Editing a minibinder against an Smr domain-containing protein

The target was an Smr domain-containing protein from Betaproteobacteria.

Target sequence: MKNTFLICAMCGNPRQLLEKICPFCGEKDVLHEQKNHWDFFTINLESGLPRVEEAMQRFENQLEQLTGSSIRMLQVIHGQGSQGEGRIKKAFREAMQHGRWHQIISAYYFGEHLKASQTTYQFLIKQYPAIKTVLKPEMMGNPGITILILHTKNTQSLP

Starting binder sequence: NQLEKDRKELEKLLKRIVKAKDRKEMMKIAKEYMKILKASTFDRNTKIYLFNRKPQAMFEFLDR

Predicted structure:
């Protein structure tokens, strides 16, 4: 199964099914197996220049519409403002960090950490190869976006 | 109320991971994080969300 791999229980790095030890951190335990195909969707929170409250409601409405779908990955465009102090960005990221949507969202990654030289990006392309399709080269390192991973049923999770 | 205590302790550990002195200390804190998370009574989706916060913090440490 060339599209299935083990996810490390300690660091989250993928490894081959026959690799007993995580090559990154040495951990033996496995969180789950993961298949390498994804559906994705883009949510633009700043389109139409909404107020913060309207942008947040838009996000929640779109999450509700995606419930039960096959979508696994989201690109959220929230902008950054002229000095990186955009009100939509700030409100969205603070809510995400405080776990407001943690029942739906399993992981988030801020765009400025998604550069080819960074460990975060190198981890993501191994675990979620579809991110190369979603994150075009001109959008790499963009603080105006956040990448989200949605929960799915875990058919092979252990311990 | 224990869940609140666990959530606050886990958040503290994430901050300490990012600011660890070296890789050995970072890994020690990451192990403590997992110990608390495994022993907790959080529901499945919450445990997955909290697990994913840990490697994110570890990568921030490595990239600083």
């Amino acid at each position: 199964m060339k599209n299935t791999f083990l996810i490390c229980a300690m660091c989250g790095n993928p490894r081959q099914l026959l690799e007993k030890i995580c090559p990154f951190c040495g951990e033996k335990d496995v969180l789950h197996e993961q298949k390498n195909h994804w559906d994705f969707f883009t949510i633009n929170l700043e389109s139409g220049l909404p107020r913060v409250e309207e942008a947040m409601q838009r996000f929640e409405n779109q999450l509700e519409q995606l419930t039960g779908s096959s979508i696994r990955m989201l690109q959220v465009i929230h902008g950054q403002g002229s000095q990186g102090e955009g009100r939509i960005k700030k409100a969205f990221r603070e809510a995400m960090q405080h776990g407001r949507w943690h029942q739906i969202i399993s992981a988030y990654y801020f765009g400025e950490h998604l550069k080819a030289s960074q460990t975060t990006y190198q981890f993501l392309i191994k675990q979620y190869p579809a991110i190369k399709t979603v994150l075009k080269p001109e959008m790499m390192g963009n603080p105006g976006i956040t990448i989200l991973i949605l929960h799915t049923k875990n058919t092979q999770s252990l311990p | 109320n224990q869940l609140e205590k666990d959530r606050k302790e886990l958040e503290k550990l994430l901050k300490r991971i990012v600011k660890a002195k070296d890789r050995k200390e970072m890994m020690k804190i990451a192990k403590e994080y997992m110990k608390i998370l495994k022993a907790s009574t959080f529901d499945r989706n919450t445990k997955i969300y909290l697990f994913n916060r840990k490697p994110q913090a570890m990568f921030e440490f490595l990239d600083r």

All structures and outcomes here were computed, and none was measured in an experiment.

The first mutant was Tyr49Ala + Asp63Asn, both in the binder's third helix. Tyr49 hydrogen-bonded to the target backbone at Met96 and Gln97 and lay against Gly99, His102 and Tyr108, while Asp63 hydrogen-bonded to target Thr119. The modelled interaction got much weaker, and no reliable pose emerged. Losing the ring or the charge could have been responsible.

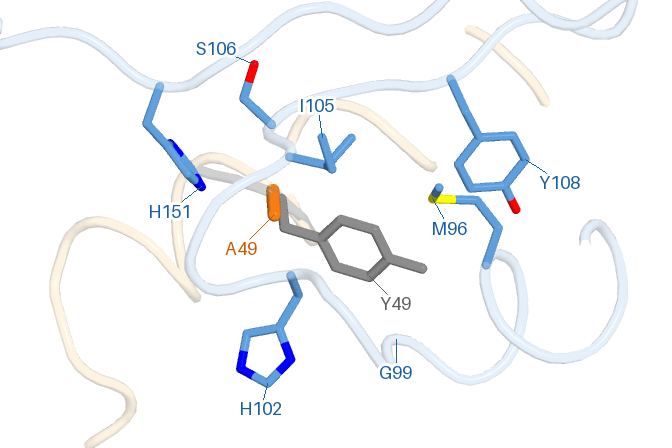
Tyr49Ala overlaid on the earlier pose near target Met96, His102 and Tyr108, with the old side chain gray, the new one orange and target residues blue. Here and below, any dashes link polar atoms that lie close in one sampled model; a bond that most other predictions lack is treated as absent in the text.

Tyr49Trp + Phe59Leu enlarged that ring and replaced Phe59, which rested farther along the helix on target Thr119, Thr120 and Phe123. The pair was predicted to be very damaging. With no dependable pose, the contacts could not say why.

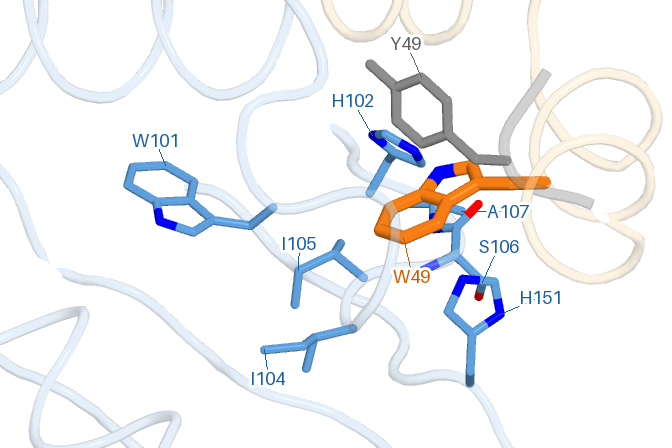
Tyr49Trp overlaid on the earlier pose near target Trp101, His102 and Ile105.

Tyr49Ile + Gln56Glu replaced the same tyrosine and charged the third helix's Gln56, which hydrogen-bonded to the backbone of target Tyr108. Predicted binding was far weaker, and the binder's placement was uncertain. Isoleucine lacks a flat ring and glutamate lacks an amide donor, so either might have fitted poorly.

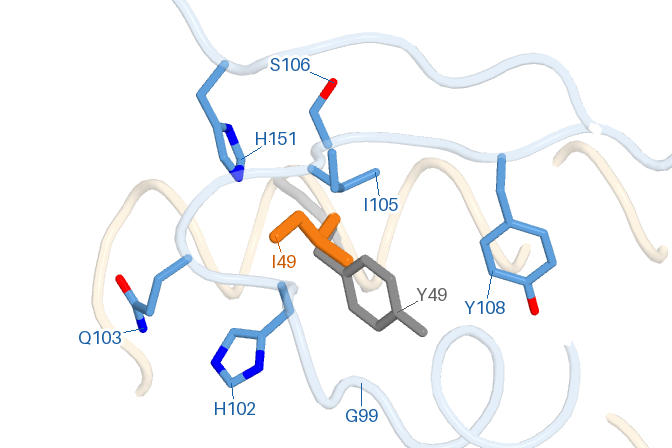
Tyr49Ile overlaid on the earlier pose near target Gly99, His102 and Tyr108.

Tyr49Phe + Arg53Asp removed the tyrosine hydroxyl and reversed the charge one turn along, where Arg53 hydrogen-bonded to target Tyr108 and the Gln97 backbone. The modelled interaction weakened sharply, leaving no trustworthy pose. Both edits removed hydrogen-bond donors, but their effects could not be separated.

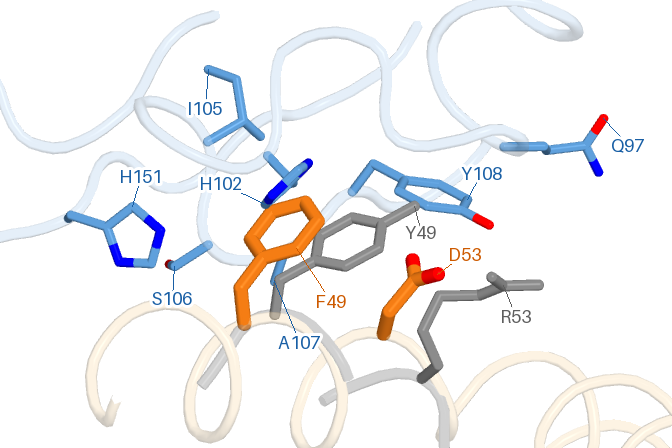
Tyr49Phe + Arg53Asp overlaid on the earlier pose near target Gln97, His102 and Tyr108.

Next came Tyr49Trp alone, at the position facing target Met96, Gln97, Gly99, His102 and Tyr108. It was predicted to bind more tightly than the start and became the running best. Trp49 lay against target Gly99, His102 and Ser106, and its broader ring probably made up for the lost hydrogen bonds of Tyr49 and of binder Arg53 to Tyr108. This pointed to Phe59Leu as the liability in the second mutant.

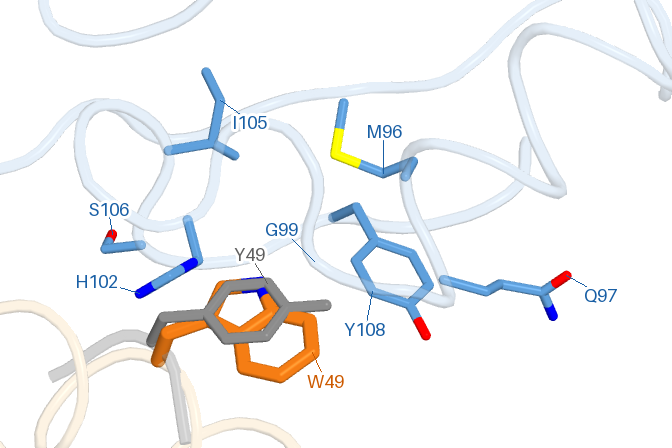
Tyr49Trp among target Gly99, His102, Ser106 and Tyr108.

Phe51Met + Pro55Gln changed third-helix residues that touched target Ala9, Gly12 and Leu31 (Phe51) and Cys11 (Pro55). The modelled interaction got stronger, and both edits joined the running best. Met51 settled on target Cys11, Gln55 grazed Asn13, Tyr109 and Phe123, and binder Arg53 regained its bond to Tyr108. Flexible methionine may have suited the cysteine-bearing loop, or removing proline may have steadied the helix.

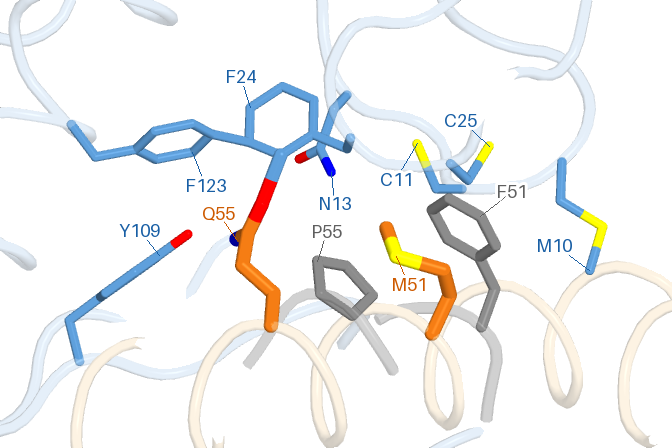
Phe51Met + Pro55Gln near target Cys11, Asn13, Tyr109 and Phe123.

Asn45Asp + Asp63Ser altered both ends of the third helix. Asn45 hydrogen-bonded to the backbone of target Gln103 and touched His151, while Asp63 bonded to Thr119 and the Thr120 backbone. The mutant was predicted to bind far more weakly and had no reliable pose. Aspartate cannot donate a hydrogen bond as asparagine does, and serine has less reach than aspartate, so either edit could have broken an anchor.

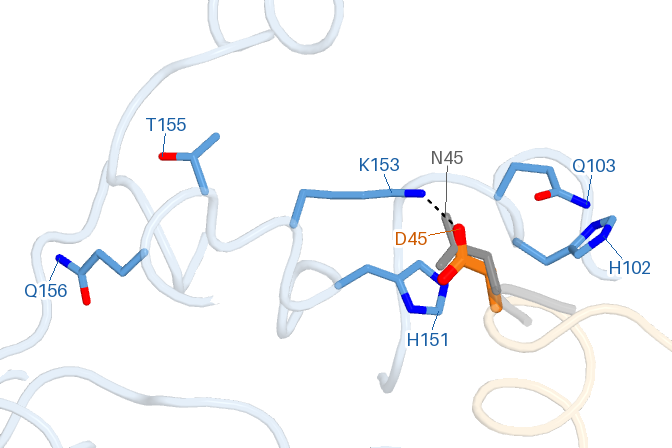
Asn45Asp near target His102, Gln103 and His151.

Trp49Leu replaced the ring that now lay among target Met96, Gly99, His102, Ile105, Ser106 and Tyr108. This edit was predicted to be severely damaging, with no convincing placement of the binder. Hydrophobicity alone was apparently insufficient, and the site seemed to need a large, flat side chain.

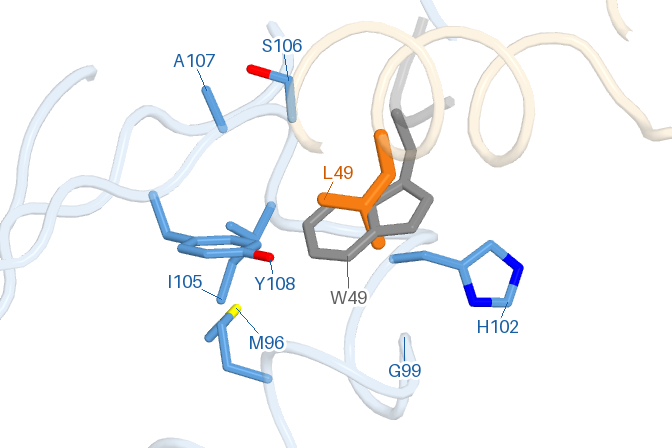
Trp49Leu near target Met96, His102, Ile105 and Tyr108.

In Met34Phe + Lys47Glu, the second helix's Met34 had only brushed target Met10, and the third helix's Lys47 had no lasting contact. The pair was predicted to be tolerated, without a clear gain, and was not kept. The pose shifted, Phe34 met target Cys11, Phe24 and Cys25, and binder Met27 reached Pro23 and Phe24, while Glu47 made no stable contact. The extra packing did not translate into tighter predicted binding.

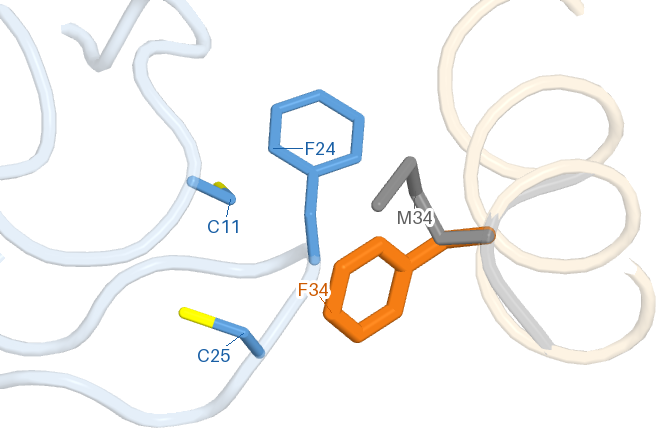
Met34Phe near target Cys11, Phe24 and Cys25, with the old binder overlaid on the new pose.

Asn45Gly removed the side chain that sat against target Gln103 and His151. The modelled interaction became much weaker. Gly45 only skimmed target His102, His151 and Thr155, the bond to the Gln103 backbone vanished, and binder Arg53 lost its bond to Tyr108. The amide probably anchored this end of the helix, which glycine may also have loosened.

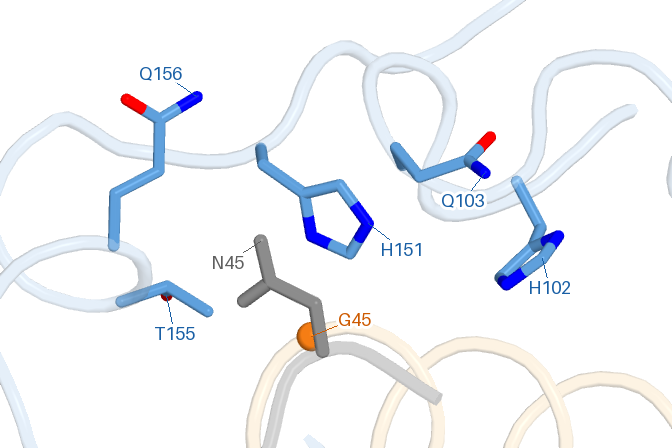
Asn45Gly near target His102, Gln103 and His151.

Arg53Ser + Phe59Gln replaced the arginine bonded to target Gln97 and Tyr108 and the ring resting on Thr119, Thr120 and Phe123. Predicted binding fell steeply, and no dependable pose remained. Serine was probably too short to bridge arginine's partners, though a polar glutamine against Phe123 could also have hurt.

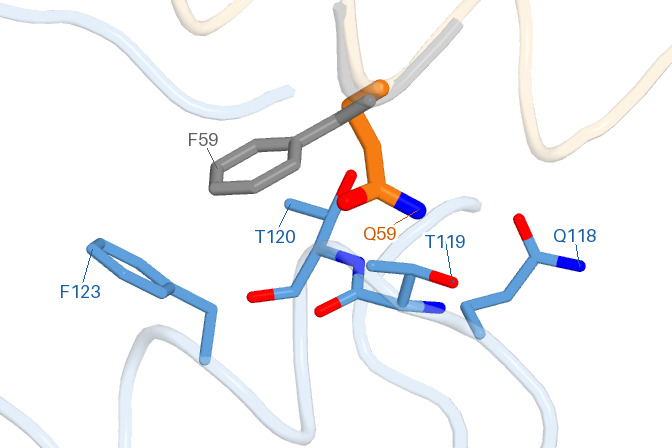
Phe59Gln overlaid on the earlier pose near target Thr119, Thr120 and Phe123.

Lys47Asn + Phe59Ser changed a lysine with no regular target partner and the same phenylalanine. The mutant was predicted to bind more weakly. The pose moved, Asn47 found no partner either, and Ser59 touched target Thr119 and Thr120 but not Phe123. A hydroxyl may have suited this partly nonpolar patch poorly, although neither edit was tested alone.

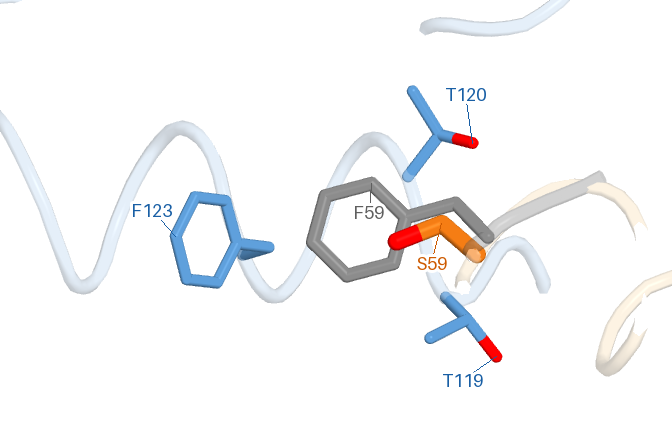
Phe59Ser beside target Thr119, Thr120 and Phe123.

Asn52His + Phe59Ala paired another replacement of that ring with an edit at mid-helix, where Asn52 touched target Ala107 and hydrogen-bonded to the Ser106 backbone. The combination was predicted to be advantageous, and both edits entered the running best. His52 lay along target Ala107, Tyr108 and Tyr109 and bonded to the Tyr108 backbone, while Ala59 kept the phenylalanine's partners. Binder Arg53 lost Tyr108, but Met51 gained target Met10. Histidine may have covered the strand better, or small, helix-favoring alanine may have allowed a closer fit.

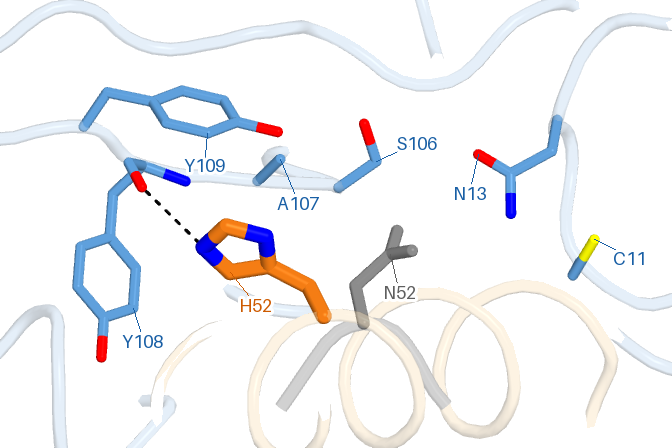
Asn52His beside target Ala107, Tyr108 and Tyr109.

Arg7Asn shortened a first-helix residue that hydrogen-bonded to the backbone of target His98. The modelled interaction got far weaker. Asn7 held no steady contact, the pose shifted, and binder Asn45, Ile48 and Trp49 each lost some packing. Arginine's long reach probably helped hold the whole binder in position.

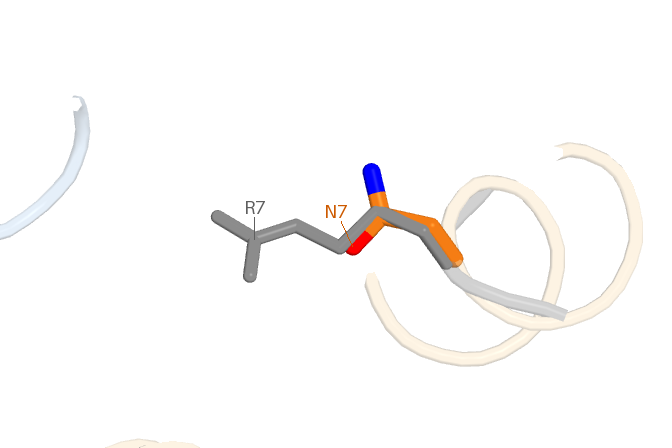
Arg7Asn, with the old binder overlaid on the new pose and no target residue near enough to draw.

Arg7Met + Gln56Glu replaced that arginine along with Gln56, now bonded to target Thr120 and the Tyr108 backbone. The pair was predicted to be strongly damaging. In a shifted pose, Met7 had no stable partner, Glu56 traded those bonds for one to the Tyr108 side chain, and binder Met51 left target Met10 and Cys11. Losing arginine's hydrogen bond may have been enough, so glutamate's share was unclear.

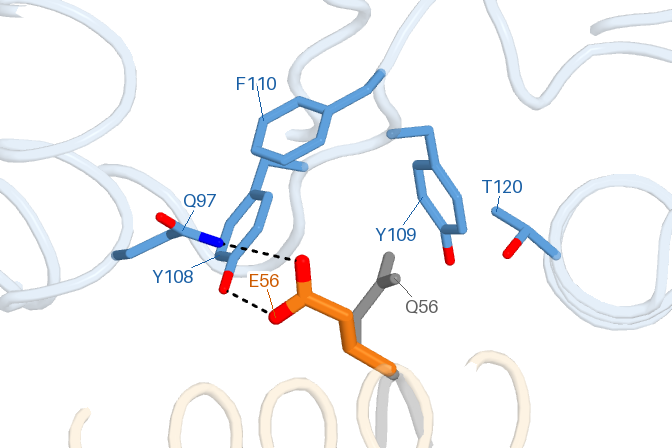
Gln56Glu near target Tyr108, Tyr109 and Thr120.

Met51Leu + Asp63Phe replaced the methionine lying on target Met10 and Cys11 and the aspartate bonded to the side chain and backbone of Thr119. Much weaker binding was predicted. Neither new residue kept a steady contact, the pose moved, and binder Gln56 and Ala59 lost their hold on target Thr120. Phenylalanine could not replace aspartate's hydrogen bonds, and branched leucine may have fitted the loop less well.

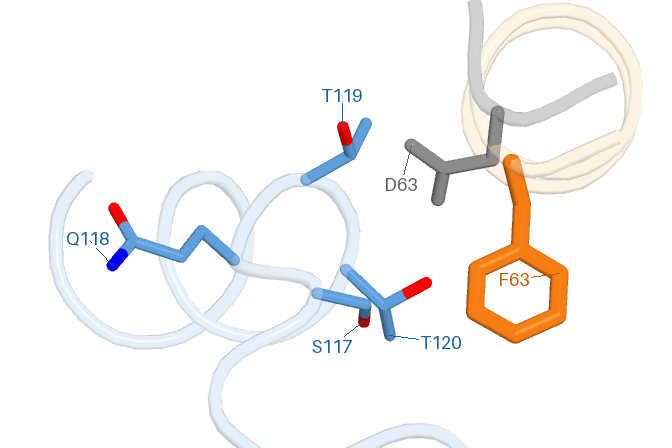
Asp63Phe near target Gln118, Thr119 and Thr120.

The best design overall carried Tyr49Trp + Phe51Met + Asn52His + Pro55Gln + Phe59Ala. It was predicted to bind far more tightly than the start, with a confidently modelled interface.

Final binder sequence: NQLEKDRKELEKLLKRIVKAKDRKEMMKIAKEYMKILKASTFDRNTKIWLMHRKQQAMAEFLDR

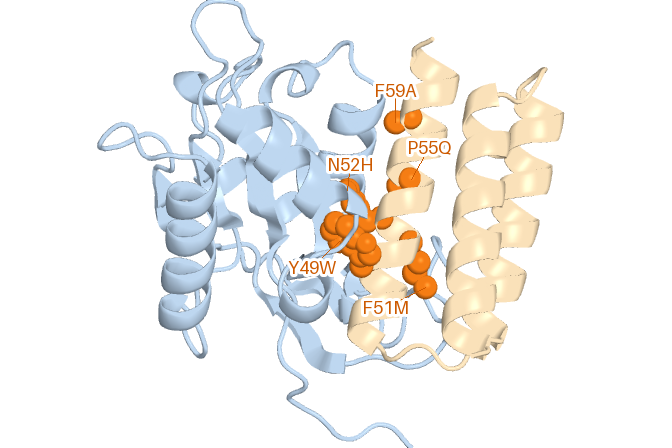
The final complex, with the target pale blue, the binder pale orange and side chains that differ from the start as orange spheres.

The predictions favored a binder whose third helix carried most of the interface, supported by Arg7 reaching the backbone of target His98. Single edits gave the firmest guidance: keep that arginine, keep the Asn45 amide against target Gln103, and put a broad aromatic ring, preferably tryptophan, at binder position 49 beside target Gly99, His102 and Tyr108.

Paired edits more tentatively favored flexible Met51 on target Met10 and Cys11, His52 along the Ala107 to Tyr109 strand, Gln55 bonded to Gln127, and small, nonpolar Ala59 against Thr119, Thr120 and Phe123. They also supported retaining the hydrogen bonds of binder Arg53, Gln56 and Asp63 to target Gln97, Tyr108 and Thr119, respectively. The predictions argued against leucine at binder position 49 or 59, glycine at 45, and replacing the polar anchors with side chains that cannot make the same bonds.